Mutating a minibinder against a molybdopterin synthase sulfur carrier subunit

The surface this binder covered was a stretch of strands and loops with a hydrophobic middle, basic residues along one edge and acidic residues along another. It belonged to the molybdopterin synthase sulfur carrier subunit from an unclassified member of the Caldilineaceae. Every structure and binding outcome here was predicted by computer, and none was measured in the lab.

The target sequence: MGRLAAVPPDLPQGKRRTVNVRLVLFAGLRQAAGFKRETVTLPEDATVGDLLESRVPDLLGRTFYVAVNEEFAQRDTVLHEGDEVALLPPVSGGQTCPPCSPSPRPPAPSH

The starting binder, 83 residues long: PPPISDAELIRRARVIAEELNGEPSEAGVRRAARKLRRLMRNVSAGQVLKVIYFLDKFAAGLENEDYFDMLIERLLVVLPAKQ

Here is the predicted structure of the unmutated complex.
Amino acid sequence: MGRLAAVPPDLPQGKRRTVNVRLVLFAGLRQAAGFKRETVTLPEDATVGDLLESRVPDLLGRTFYVAVNEEFAQRDTVLHEGDEVALLPPVSGGQTCPPCSPSPRPPAPSH
Amino acid sequence: PPPISDAELIRRARVIAEELNGEPSEAGVRRAARKLRRLMRNVSAGQVLKVIYFLDKFAAGLENEDYFDMLIERLLVVLPAKQ
């Protein structure tokens, strides 16, 4: 079996539990992350914040609502097996990203 | 007037969702959003969340899912500011 030289006594014990949670993204968060729904495996006692850092770190600086199992929650909410975490962005009529092209488009050169 | 019950809220949201699915267009999204915002004028944030979950589940696997994504985005205005 081709494996890394893992030391058998240091192998993660079968006693270290992981949980599988579903992450659901809404609206523009889907485009920002590149997916709508995904199952994420996390260590036992992981929080919503841990989920975000693990799977969607690029969203950490954004403002959004968090819901767990159809109820609003906080980022320090501890997650359990089978939980569904939803991220709902705040209203933004335009998800325009002006840093790339903040000025109006100039017309084509007419020379 | 008293807030709409969860069951009636979802029943009305389903009718609006079916209308959008039958006419999937930007105009349809705008119409659906207007109806839902009016419907949810006096509901709790938890009820708004229930409608959003309903719409997402309703649209799951439909060819028109992108229009429902647009609809949901337009409904987020009814959520109260996070404290």

The binder met the target with its third and fourth helices. Its L49, I52, I72 and L76 covered the hydrophobic area around target F26 and L88, while its D56, E65 and D69 formed salt bridges with the basic cluster of target R30, K36 and R37. A script chose the mutations, and each mutant was built from the running best and compared with it.

The mutation D69->H seemed to leave predicted affinity for the target lower. In the binder's fourth helix, the aspartate had paired with target R30 and K36. Histidine still rested against R30 but made neither salt bridge, and binder E65 lost its bridge to target R37 as well. A bulkier, mostly neutral ring was probably a poor partner for this basic edge.

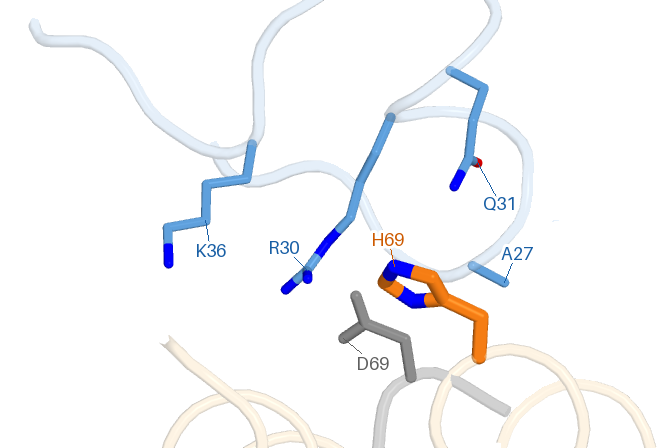
Binder D69->H near target R30 and K36, with the old side chain in gray, the new one in orange and target residues in blue. Dashes in these pictures mark polar contacts in a single prediction; some don't hold up in repeat predictions, and the text doesn't count them.

I72->V was worth a look, because it didn't move predicted binding. Binder I72, also in the fourth helix, lay against target F26, and the shorter valine only grazed that ring. Binder L76 meanwhile picked up a contact with target V91. Close packing at position 72 appeared dispensable, but with nothing gained, the running best kept isoleucine.

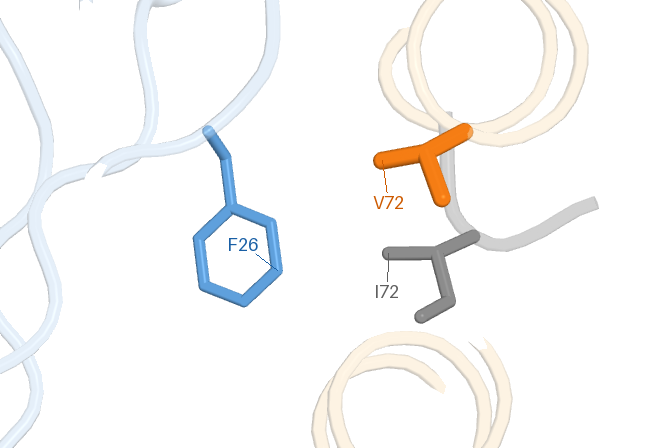
Binder I72->V beside target F26.

With I52->L in the binder, predicted binding stayed put. From the third helix, isoleucine touched target F26 and L88, whereas leucine reached only L88, and binder L76 again gained target V91. The two side chains are equally large and differ in where they branch, so the site seemed to tolerate a modest change of hydrophobic shape. The mutation was not kept.

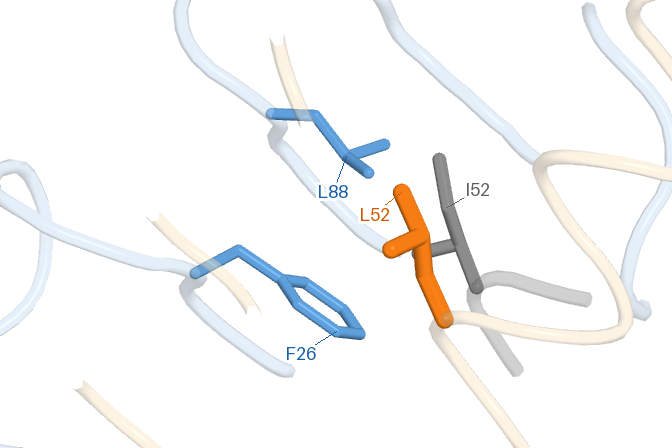
Binder I52->L with target F26 and L88.

Y53->I appeared to leave predicted affinity higher. The tyrosine, in the binder's third helix, had lain across target E70, E84 and A86. Isoleucine kept E70 and A86 and let go of E84, so added contacts did not explain the gain. A compact aliphatic side chain may simply have fitted better over the small target A86. This mutant became the running best.

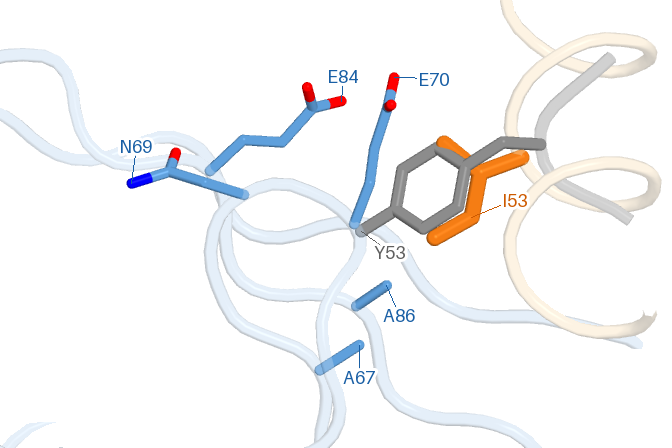
Binder Y53->I among target A67, E70, E84 and A86.

D56->E deserved attention, because it improved predicted binding. In the binder's third helix, aspartate had touched target F26 and bridged to R30 and R37. Glutamate, one methylene longer, gave up R30, kept F26 and the R37 bridge, and added packing against target V24 and R37. It also came near the like charge of target E84. The extra reach may have outweighed those costs in this particular design, and E56 joined I53 in the running best.

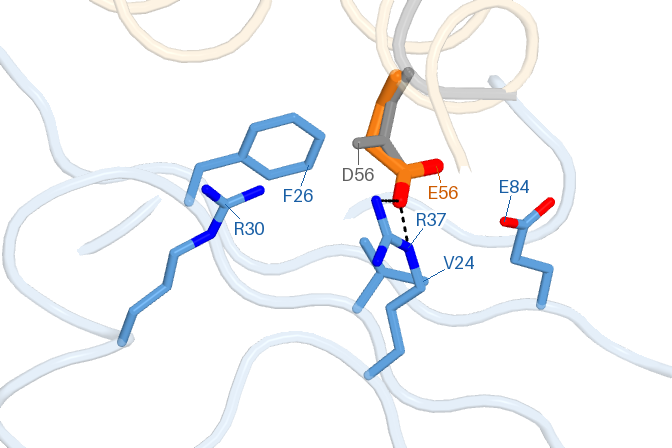
Binder D56->E with target V24, F26, R30, R37 and E84.

When D69->L was made, predicted binding went down. Leucine leaned on target R30 but could not replace the aspartate's salt bridges to R30 and K36. Farther away, the backbone of binder K82 lost a hydrogen bond to target Y65. As with histidine, merely touching the arginine seemed a poor substitute for a polar interaction with it.

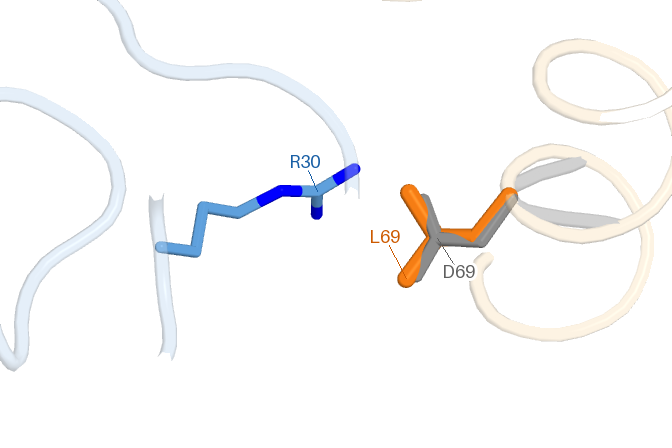
Binder D69->L beside target R30, with the old binder laid onto the new pose.

E65->Y seemed to leave predicted affinity much lower. The glutamate, in the binder's fourth helix, had formed salt bridges with target K36 and R37, and tyrosine only lay against K36. A new hydrogen bond from the backbone of binder A81 to target Y65 did not make up the difference. The likeliest cause was the loss of a negative charge positioned between positive ones.

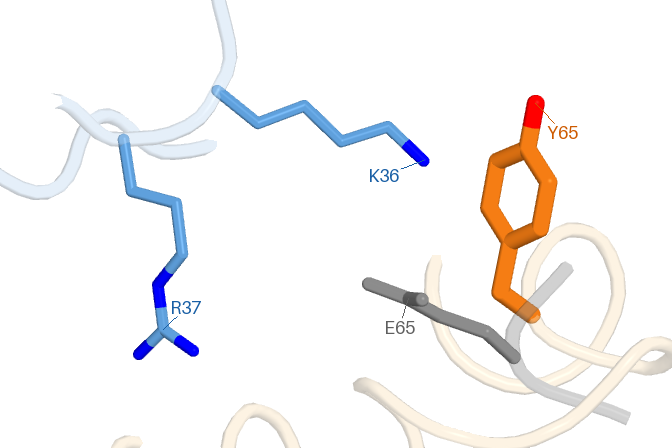
Binder E65->Y facing target K36 and R37.

L49->M was worth a look, because it impaired predicted binding. Binder L49 reached from the third helix to target A67, E71, F72 and L88. Methionine kept them all and added target E70. Next door, binder K50 traded a hydrogen bond to the backbone of target E70 for packing on that residue and a salt bridge with target E71. The contacts alone did not account for the decline, though a flexible methionine may cost more to hold in place. Leucine stayed.

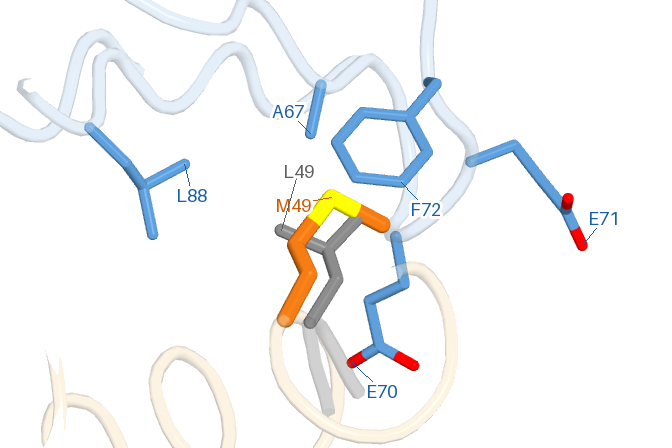
Binder L49->M among target A67, E70, E71, F72 and L88.

With D69->S in place, predicted binding held steady. Serine replaced the salt bridges to target R30 and K36 with a hydrogen bond to R30. The backbone bond from binder K82 to target Y65 disappeared here too, so its loss was unlikely to explain the leucine result alone. Together, the mutants at binder position 69 suggested that a small polar group able to bond with R30 mattered more than the charge itself. The running best retained aspartate.

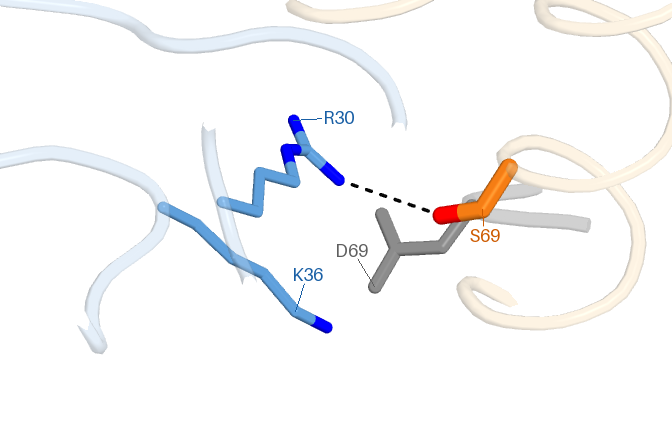
Binder D69->S near target R30 and K36.

L79->R appeared to leave predicted affinity far lower. Late in the binder's fourth helix, leucine had nestled against target Y65 and L88, while arginine found no lasting partner. The binder shifted, separating its L76 from target L88 and its V77 from target V91, and breaking the hydrogen bond from its P80 backbone to target Y65. A long, charged side chain on this hydrophobic patch probably unsettled that whole end of the helix.

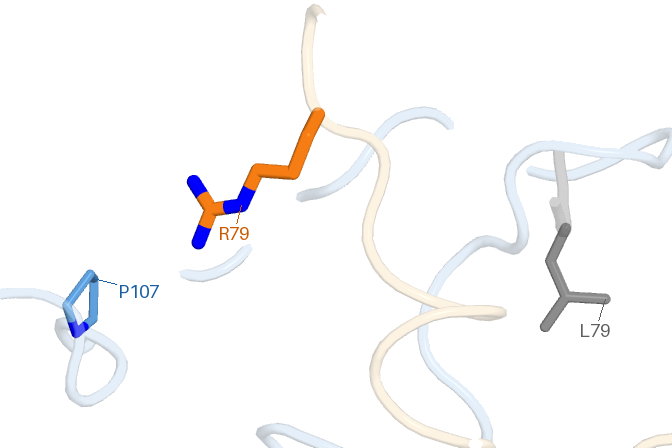
Binder L79->R with target P107, the old binder laid onto the new pose.

K57->R was of interest because it left predicted binding about the same. From the binder's third helix, lysine and arginine both made salt bridges with target E70 and E84. The pose shifted and binder I53 gained contact with target A86, with no net benefit. Either positive side chain seemed to suit the acidic edge, and lysine was retained.

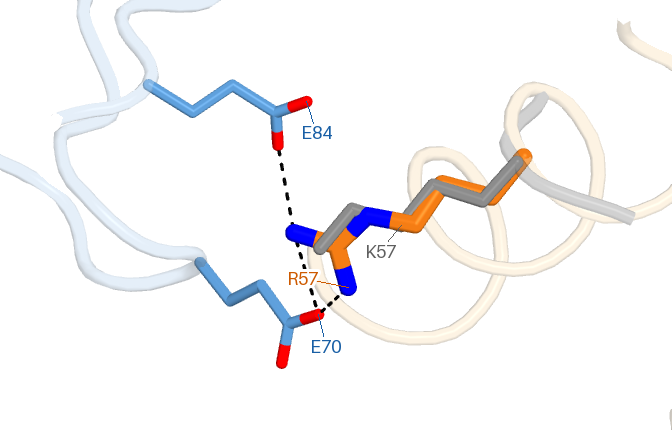
Binder K57->R facing target E70 and E84.

When A45->V was made, predicted binding fell. Both side chains reached from the binder's third helix to target F72. Binder L49 gained contact with target E70, while binder K50 lost its hydrogen bond to that residue's backbone. Valine is bulkier than alanine and less comfortable in a helix, and either property could have disturbed the fit. The mutation was dropped.

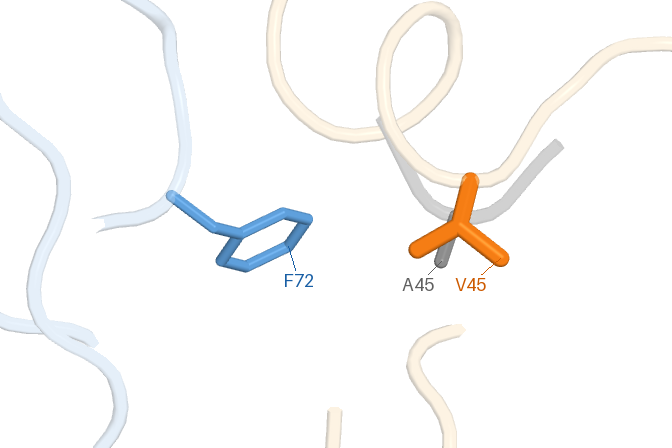
Binder A45->V beside target F72.

P80->S seemed to leave predicted affinity much higher. Near the end of the binder's fourth helix, the proline's backbone had formed a hydrogen bond with target Y65. Serine instead settled against target V91 and hydrogen bonded to its backbone, while binder K82 lost its backbone bond to Y65. Proline restricts the chain and cannot donate a hydrogen bond, so replacing it may have freed this segment to engage the target's backbone. The running best now carried I53, E56 and S80.

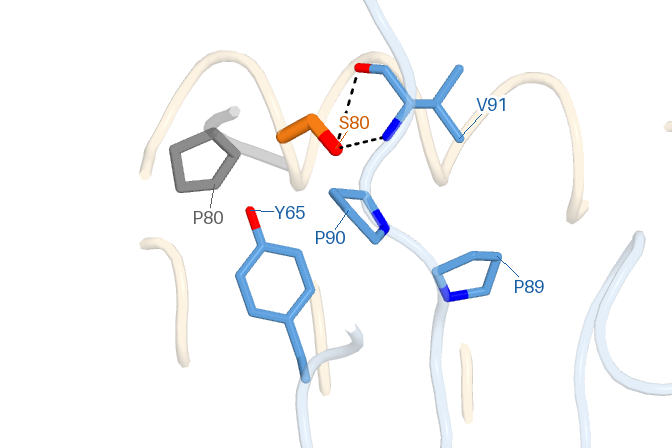
Binder P80->S with target Y65, P89, P90 and V91.

E56->W deserved attention, because it sharply impaired predicted binding. Tryptophan touched target V24, F26 and R37, just as glutamate had, but the salt bridge to R37 was gone. That pointed to the negative charge as the important feature of binder position 56, although the bulk of the new ring may also have hurt.

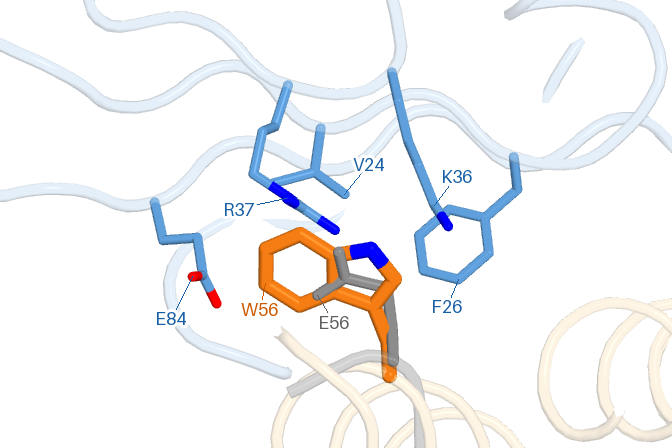
Binder E56->W among target V24, F26, K36 and R37.

With E56->D, a return to the starting residue, predicted binding stayed put. Aspartate lost the packing on target V24 and R37 but bridged to both R30 and R37, and binder K50 gained a salt bridge with target E71. Glutamate's earlier advantage did not reappear now that the binder carried S80, so it may have depended on context. Both acids paired with target R37, which seemed more important than their length. The running best kept E56.

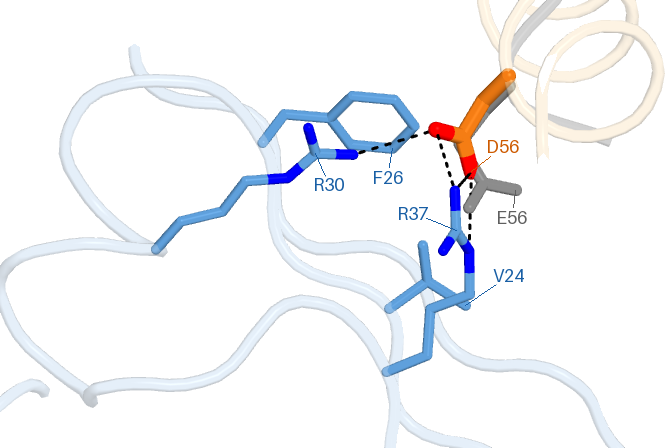
Binder E56->D with target V24, F26, R30 and R37.

S80->Y appeared to leave predicted affinity where it was. Tyrosine gave up serine's hold on target V91, hydrogen bonded to the backbones of target Y65 and L88, and lay against those residues along with P89 and P90. Binder I52 and L79 gained target L88, while binder L76 and V77 lost target P89 and V91, respectively. That such different residues did equally well fitted the idea that removing proline, or bonding to the target's backbone, was what counted. Serine stayed.

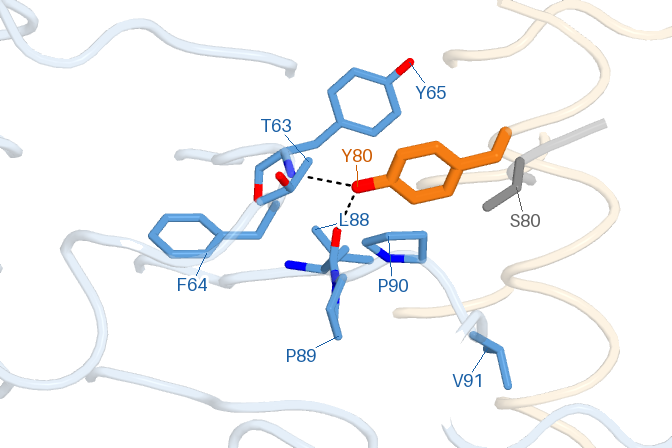
Binder S80->Y among target Y65, L88, P89, P90 and V91.

I72->W was worth a look, because it made no real difference to predicted binding. Tryptophan kept the contact with target F26 and extended to target A27, which binder E73 stopped touching. Binder E56 gained a salt bridge with target R30, and binder S80 lost its packing against target V91. Position 72 had thus accepted both a smaller and a larger hydrophobic residue, suggesting a forgiving fit. The mutation was not carried forward.

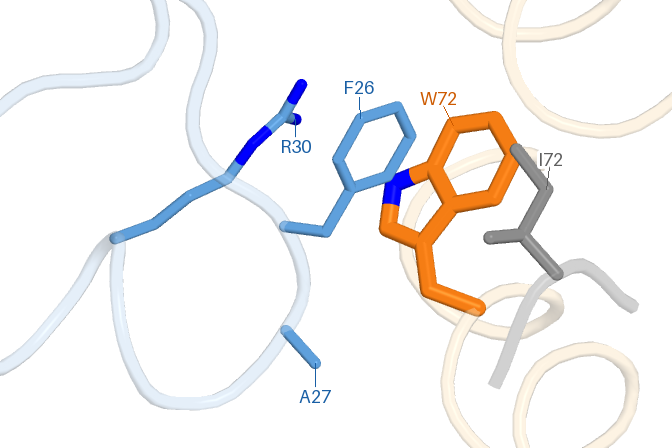
Binder I72->W near target F26, A27 and R30.

The best design overall combined Y53->I, D56->E and P80->S. It was predicted to bind far better than the starting binder, and its interface was modelled with confidence.

The final sequence: PPPISDAELIRRARVIAEELNGEPSEAGVRRAARKLRRLMRNVSAGQVLKVIIFLEKFAAGLENEDYFDMLIERLLVVLSAKQ

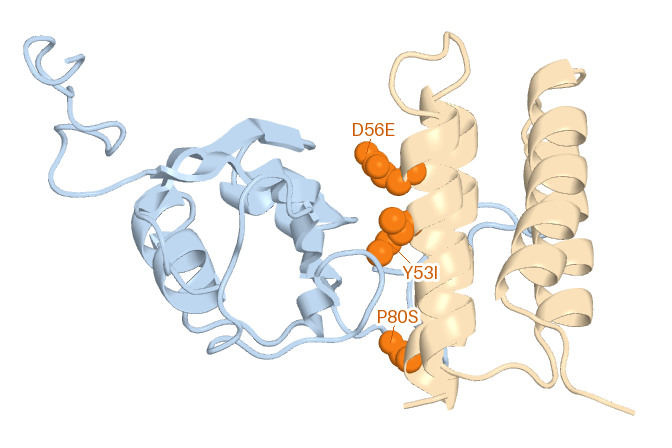
The whole final complex, with the target in pale blue, the binder in pale orange and the side chains that differ from the start as orange spheres.

For this target, the predictions favored a hydrophobic center with complementary charges on either side. In the binder, that meant a small alanine at 45 against target F72, leucine at 49 over target A67, F72 and L88, isoleucine rather than tyrosine at 53 over target A86, and leucine at 79 beside target Y65. Binder positions 52 and 72, over target F26, tolerated the other hydrophobic residues tried.

Facing target R30, K36 and R37, the predictions favored acids at binder positions 56 and 65 and a small polar residue, aspartate or serine, at 69. Lysine and arginine served equally at binder position 57, opposite target E70 and E84. Binder position 80 did best with serine or tyrosine, each bonded to the target's backbone. The choices to avoid most were proline at 80, arginine at 79 and an aromatic ring in place of the acid at 56 or 65, with smaller predicted penalties for valine at 45, methionine at 49 and histidine or leucine at 69.